# Mutations in a minibinder against a fungal Tse2 domain protein

The target was a Tse2 ADP-ribosyltransferase toxin domain-containing protein from leotiomyceta, and the sequence used may represent a single domain of it. The binding site spanned a helix and nearby loops. All structures and changes in binding described here came from computation, not experiment.

Target sequence: MSRFIARFSIFPKELFRLNNGNTIRIRDRAVKRVGSFDVTTEDGKVKPKAVDHPDTYQPPNGASMRPNTKTQHDLVKNFIGKDMIVYSVPLGTKLPDDLTLVHEKGDHFSLQPTREMTLEEFNSKINEFYRMSAKQFTREQWLEAYPSPSETA

Starting design, a 93-residue minibinder: MAEELFELLEEVYDLAEEYFEDNDDVRTLFDMFLFSLADILEDGDMTEEMFRLAQSRFQEYMQYFKEHSPEVYDLLSELKEKFQEFYEEKQSQ

Here is the predicted structure of the unmutated complex.
Amino acid sequence: MSRFIARFSIFPKELFRLNNGNTIRIRDRAVKRVGSFDVTTEDGKVKPKAVDHPDTYQPPNGASMRPNTKTQHDLVKNFIGKDMIVYSVPLGTKLPDDLTLVHEKGDHFSLQPTREMTLEEFNSKINEFYRMSAKQFTREQWLEAYPSPSETA
Amino acid sequence: MAEELFELLEEVYDLAEEYFEDNDDVRTLFDMFLFSLADILEDGDMTEEMFRLAQSRFQEYMQYFKEHSPEVYDLLSELKEKFQEFYEEKQSQ
């Protein structure tokens, strides 16, 4: 049995990612630690853990995203950063073959590789995906566009 | 000094992670708070608004952990003090 809810090649709903600035830098627990981690590399590689090992999958392993939930609102309201951006990826957005979207649990989704790649390559793929597929909001713009949660966790 | 702050930040993160065993909305927000502090320390760039928000969040989380984990509370108190010293040093440059 998979240790996550589902995996998608197309966005099943609108999802958001909070970021400081317009460049996403995936953080690796294996090399350095500081605060939250996005992946744990093995020999410098991000592994397609949800694809290859669904029964033993352990987060984190990708770029976090959430729908319009209370948790997402709390994160947007409480973020501390100079250049806060909320990325919005709409329902029905298709993923490239080397990325997949994993619904891990609750309202937490994760954009992950479908094949092994270096951290540098993963960063490049993630940034290209958001550049091509996402709308950007400031904190104020996002809260105006999404004044209240529309989904429960 | 930035290295000392990173070490303290890591201690806070590790201890709080043991406290938050299950998915907790507070954990998600707290982790993001610590991540924001780490980014500020790496960049060395903090506006007055960012400092005010950080101090407010320190007070909220210290109040939370005062009731739930005195160990995390004590570390947060130390981190808050050193973070303020960091800000004051930046203001003098």
């Amino acid at each position: 049995m998979s240790r996550f809810i589902a995996r998608f090649s197309i966005f099943p709903k609108e999802l958001f990612r909070l970021n400081n600035g317009n460049t996403i830098r995936i953080r690796d627990r294996a090399v350095k630690r500081v605060g939250s981690f996005d992946v744990t590399t093995e020999d410098g590689k991000v592994k397609p853990k949800a694809v290859d090992h669904p029964d033993t999958y352990q987060p984190p392993n990708g770029a976090s995203m959430r729908p319009n939930t209370k948790t997402q609102h709390d994160l947007v309201k409480n973020f501390i950063g100079k250049d806060m951006i909320v990325y919005s990826v709409p329902l029905g957005t298709k993923l490239p073959d080397d990325l997949t979207l994993v619904h891990e649990k609750g309202d937490h989704f994760s954009l992950q590789p479908t094949r092994e790649m270096t951290l540098e390559e993963f960063n490049s793929k993630i940034n290209e995906f958001y550049r091509m597929s996402a709308k950007q909001f400031t904190r104020e713009q996002w809260l105006e566009a999404y004044p209240s949660p529309s989904e429960t966790a | 000094m930035a290295e000392e702050l990173f070490e303290l930040l890591e201690e806070v993160y590790d201890l709080a992670e043991e406290y938050f065993e299950d998915n907790d909305d507070v954990r998600t927000l707290f982790d993001m708070f610590l991540f924001s502090l780490a980014d500020i320390l790496e960049d060395g760039d903090m506006t007055e608004e960012m400092f005010r928000l950080a101090q407010s969040r320190f007070q909220e989380y210290m109040q939370y952990f005062k009731e739930h984990s005195p160990e995390v509370y004590d570390l947060l108190s130390e981190l808050k003090e050193k973070f303020q010293e960091f800000y004051e040093e930046k203001q003098s440059q």

At the start, binder residues T28, L29 and M32 in helix 2 lay against target L75 and its neighbors, while binder F33, S36, M50 and L53 gathered around target I80. Each variant was made from, and compared with, the best design at that point, called the working design.

## 1. Positions 45 and 50

With D to W at position 45 and M to N at position 50, the variant was predicted to bind more weakly, and neither mutation was kept. In a binder loop, D45 had formed a salt bridge with target K82, whereas W45 only rested against that lysine. In helix 3, M50 had covered target I80, G81 and K82. The shorter, polar N50 exchanged this packing for a hydrogen bond to the G81 backbone, and binder M32 also lost contact with target N78. Reduced nonpolar coverage was a plausible cause, although the mutations were not separated.

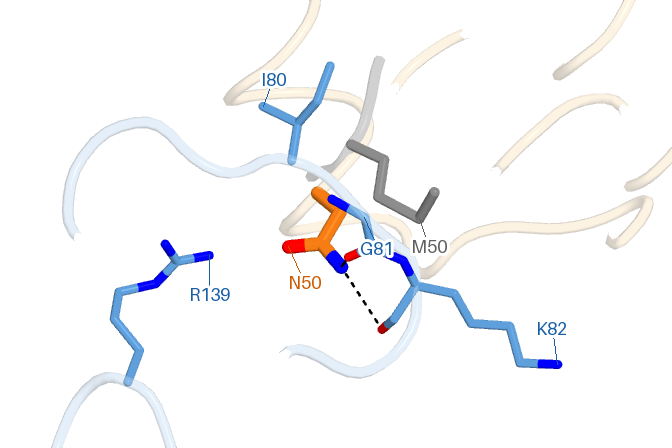
M to N at position 50 near target I80, G81, K82 and R139, with the old side chain in gray, the new one in orange and target residues in blue. Each close-up shows one of several predicted models, with close polar atoms joined by dashes; the text follows the consensus of the predictions, so the two can differ.

## 2. Position 31

The mutation D to N at position 31 was predicted to be harmless but no improvement, and it was set aside. In helix 2, D31 had only grazed target S36, and N31 made no lasting contact. The negative charge appeared to matter little at this edge of the interface.

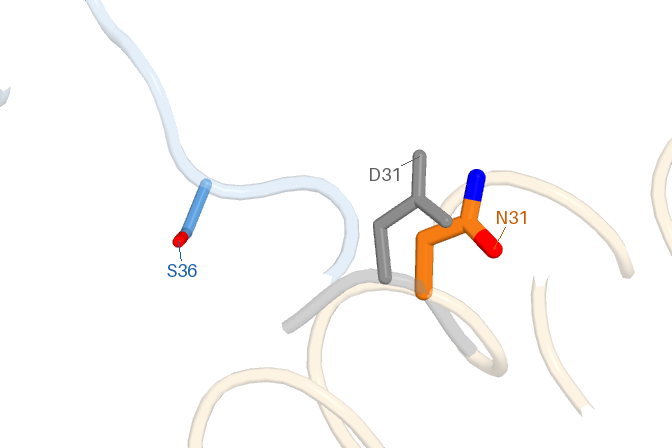
D to N at position 31, beside target S36.

## 3. Positions 29 and 50

Combining L to Y at position 29 with M to K at position 50 gave a variant that ranked far worse and was discarded. L29 in helix 2 had sat against target D74 and L75, and M50 against the I80 to K82 loop. The variant could not be placed reliably on the target, so its contacts were unknown. Tyrosine may have been too bulky for the leucine's space, and lysine would have brought positive charge near target K82. Either or both could have been responsible.

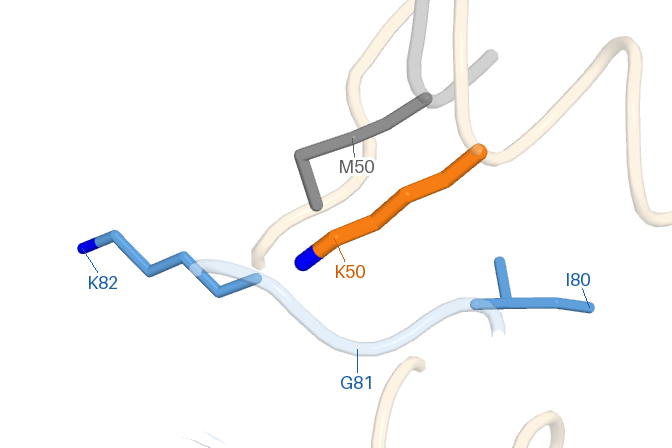
M to K at position 50, with target I80, G81 and K82.

## 4. Position 23

Changing N to Q at position 23 left predicted binding essentially unchanged, and N23 was retained. Neither amide engaged the target from this binder loop, so the extra length apparently had nothing to reach.

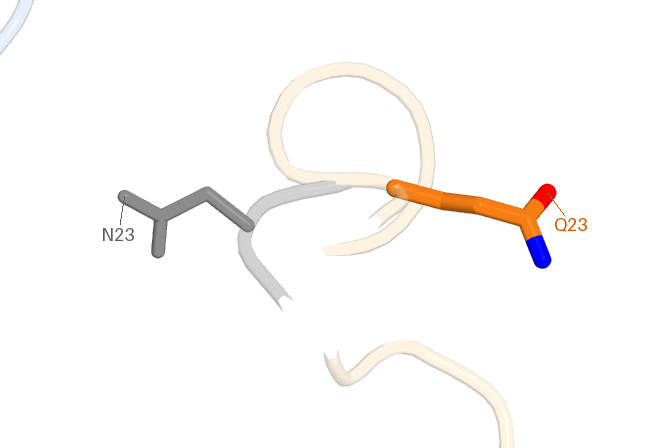
N to Q at position 23, with the earlier binder overlaid on the new pose and no target residue near enough to draw.

## 5. Positions 17 and 29

The pairing of E to Y at position 17 with L to F at position 29 was computed to be unfavorable and was dropped. Position 17 in helix 1 had no stable target contact in either form, and F29 lay against target D74 and L75 just as L29 had. The contacts therefore did not explain the result. A poor fit for aromatic rings at position 29 would agree with variant 3, but both variants carried a second mutation.

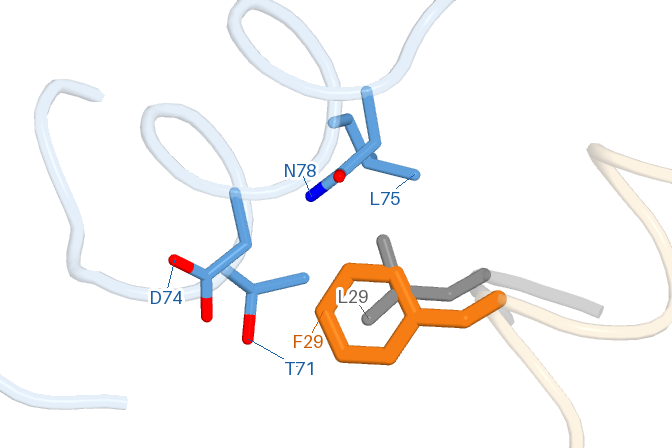
L to F at position 29, among target T71, D74, L75 and N78.

## 6. Positions 24 and 34

A variant carrying D to E at position 24 and L to M at position 34 was predicted to bind more tightly and became the working design. Neither of these helix 2 positions had previously held a steady contact. E24 now lay against target K105 and formed a salt bridge with it, presumably because glutamate carries its charge one carbon farther out. Binder M34 merely brushed target V34. The salt bridge was the more evident explanation, but neither mutation was tested alone.

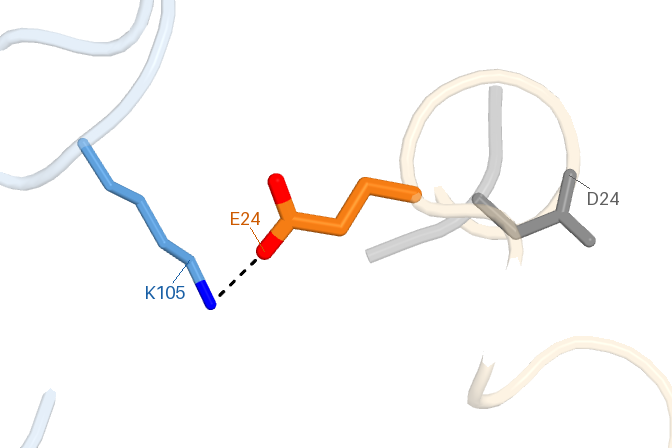
D to E at position 24, with target K105.

## 7. Positions 42 and 45

Together, E to V at position 42 and D to N at position 45 were predicted to be harmful, and both were rejected. In the working design, E42 in helix 2 had formed a salt bridge with target K32, and D45 with target K82. Neither neutral replacement stayed in contact with the target. Losing the K32 pairing, or placing the weaker helix former valine in helix 2, may have contributed, but the effect could not be assigned to one position.

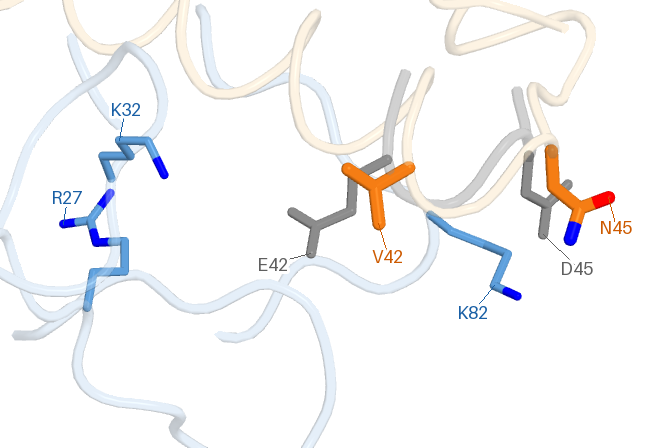
E to V at position 42 and D to N at position 45, with target R27, K32 and K82.

## 8. Position 31

Repeated on the new working design, D to N at position 31 again ranked about the same and was not adopted. This time neither side chain made a persistent contact, which supported a peripheral role for the position.

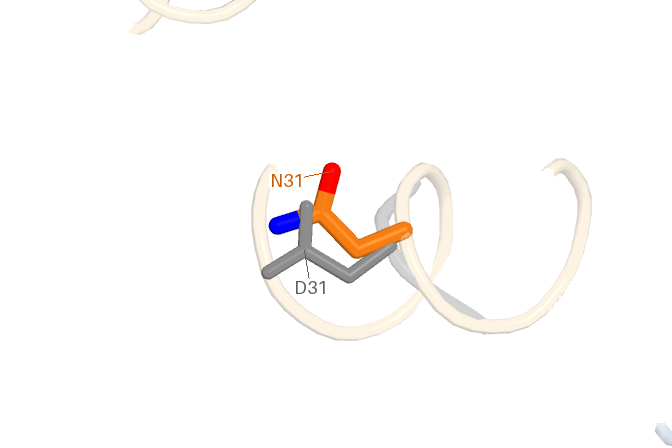
D to N at position 31, with no target residue within drawing range.

## 9. Position 35

With F to Q at position 35, the design was predicted to bind better, and the mutation joined E24 and M34 in the working design. From helix 2, binder F35 had lain against target G35, S36 and F37. Q35 kept the contact with G35 and met target R27 in place of the other two. A flexible, polar side chain may have suited this surface of loop backbone and arginine better than a rigid ring, although no new hydrogen bond was evident.

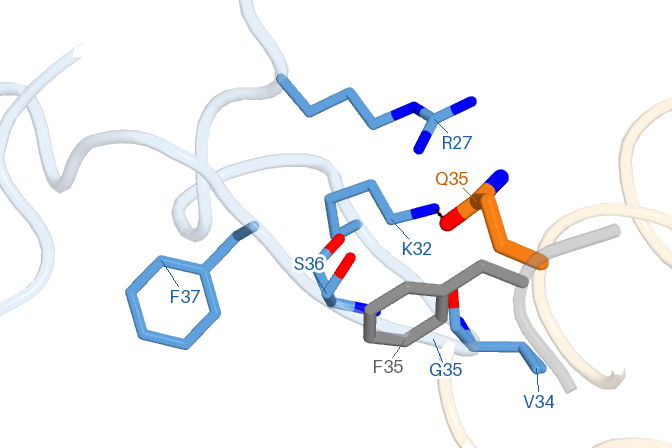
F to Q at position 35, with target R27, K32, V34, G35, S36 and F37.

## 10. Position 56

Predicted binding was indifferent to S to K at position 56, so the working design kept serine. This helix 3 position did not engage the target with either residue, and the added charge had no apparent partner there.

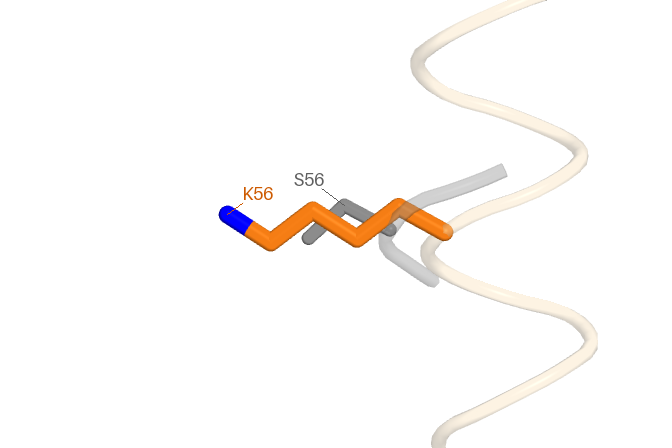
S to K at position 56, with no target residue close enough to show.

## 11. Position 54

The mutation A to S at position 54 was computed to be neutral and was not carried forward. Both small side chains made only glancing contact with target I80 from helix 3, so the rim of this hydrophobic patch seemed to tolerate a hydroxyl.

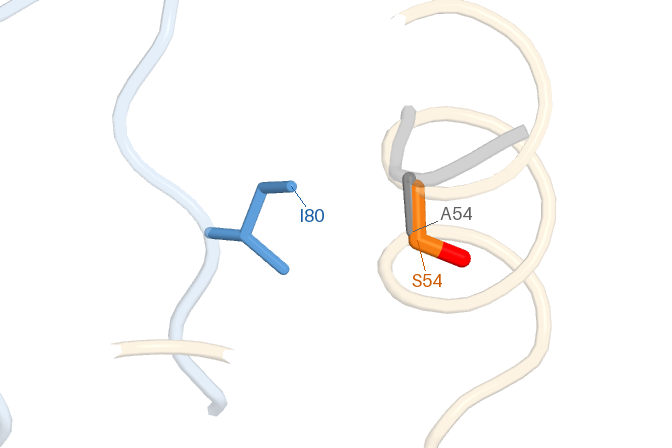
A to S at position 54, next to target I80.

## 12. Position 45

The charge reversal D to K at position 45 ranked level with the working design, which kept D45. The salt bridge with target K82 gave way to a close approach of like charges. That ion pair evidently contributed little, perhaps because flexible lysines near solvent can avoid one another. By inference, the mutations at positions 50 and 42 became the likelier causes of the poorer rankings of variants 1 and 7.

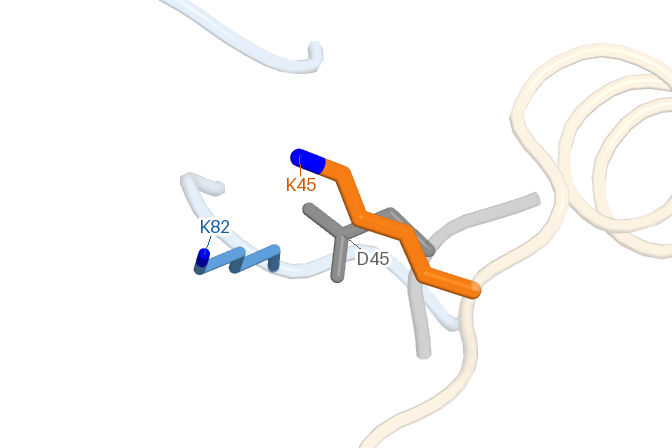
D to K at position 45, with target K82.

## 13. Positions 36 and 61

S to G at position 36 combined with Y to F at position 61 produced no clear change in predicted binding, and neither was kept. In helix 2, binder S36 had packed against target I80 and hydrogen-bonded to its backbone, whereas G36 scarcely reached it. Position 61 in helix 3 had no steady contact before or after. Elsewhere, binder Y13 gained a hydrogen bond to target R29, and binder L53 met target N78. These gains may have offset the loss, or the serine's hydrogen bond may have been dispensable.

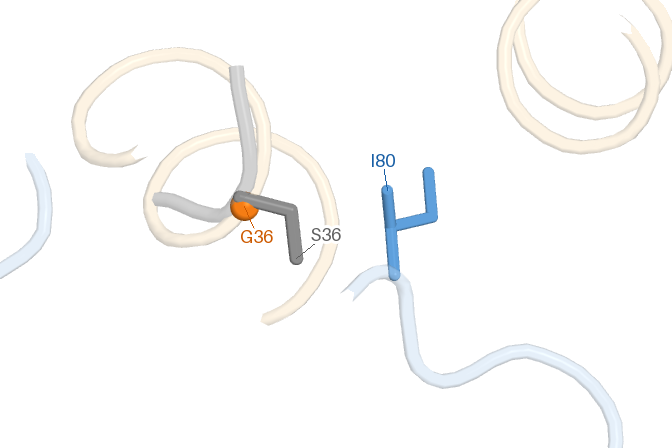
S to G at position 36, beside target I80.

## 14. Position 57

Changing R to Y at position 57 was predicted to weaken binding, and R57 stayed. From helix 3, the arginine had packed against target N78 and formed a hydrogen bond with it. Y57 preserved both interactions and also reached target I80. In helix 1, binder F6 met target K32, while binder Y13 packed against target R33 and binder E17 formed a salt bridge with it. These added contacts did not account for the outcome. Arginine's charge or flexibility may have mattered.

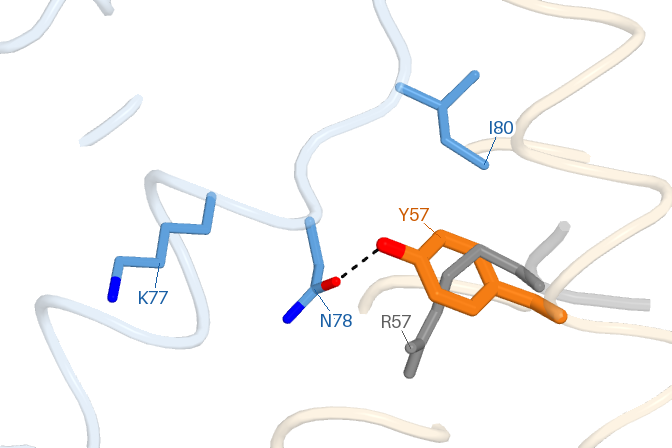
R to Y at position 57, with target K77, N78 and I80.

## 15. Positions 34 and 36

The variant with M to I at position 34 and S to V at position 36 was predicted to bind far more weakly and was discarded. Binder I34 grazed target G35 instead of V34. Binder V36 lay against target F79 and I80 but lacked the backbone hydrogen bond, and binder M50 lost its contact with I80. Since glycine had been tolerated in variant 13, the missing bond alone was an unlikely explanation. The branched valine may have crowded the target loop, although a role for I34 could not be excluded.

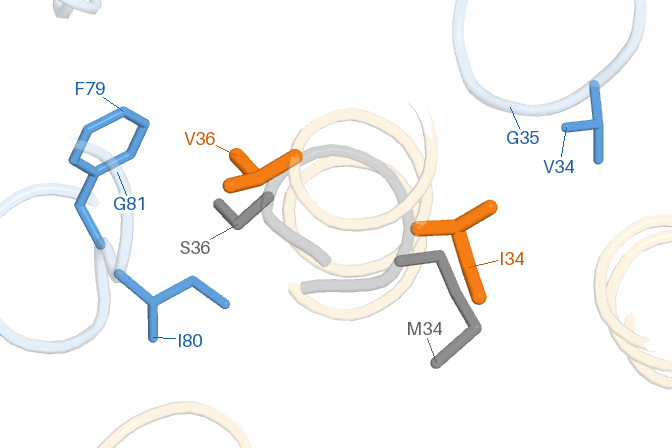
S to V at position 36 and M to I at position 34, with target V34, G35, F79, I80 and G81.

## The final design

The best design was variant 9, carrying D to E at position 24, L to M at position 34 and F to Q at position 35. It ranked far better than the starting design, and its interface was predicted with confidence.

Final sequence: MAEELFELLEEVYDLAEEYFEDNEDVRTLFDMFMQSLADILEDGDMTEEMFRLAQSRFQEYMQYFKEHSPEVYDLLSELKEKFQEFYEEKQSQ

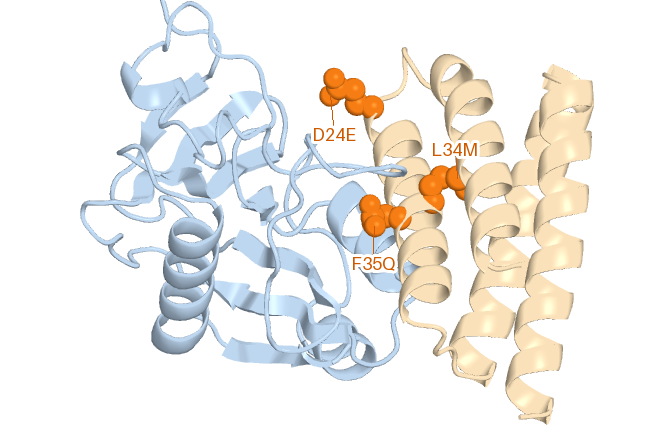
The final complex, with the target in pale blue, the binder in pale orange and side chains that differ from the start as orange spheres.

## What the predictions favored

The modelled interface centered on target L75 and I80. Binder T28, L29 and M32 covered L75, while binder F33, S36, M50 and L53 surrounded I80. Binder L9, E10, Y13 and A38 enclosed target V34, though these positions were never varied. The predictions favored leucine at position 29, methionine at 50 and a small residue at 36, with the caveat that each was changed only alongside another position.

Around this core, they favored glutamine over phenylalanine at position 35, near target R27, and arginine over tyrosine at 57, against target N78. Glutamate at 24, reaching target K105, was favored together with methionine at 34, and glutamate at 42 appeared worth retaining. Binder D39 also paired with target R27, whereas the pairing of D45 with target K82 seemed optional. The mutations tried at positions 23, 31, 54, 56 and 61 made little predicted difference.

The choices to avoid, all inferred from paired mutations, were aromatic rings at position 29, polar or positive residues at 50, and branched side chains at 34 and 36 together.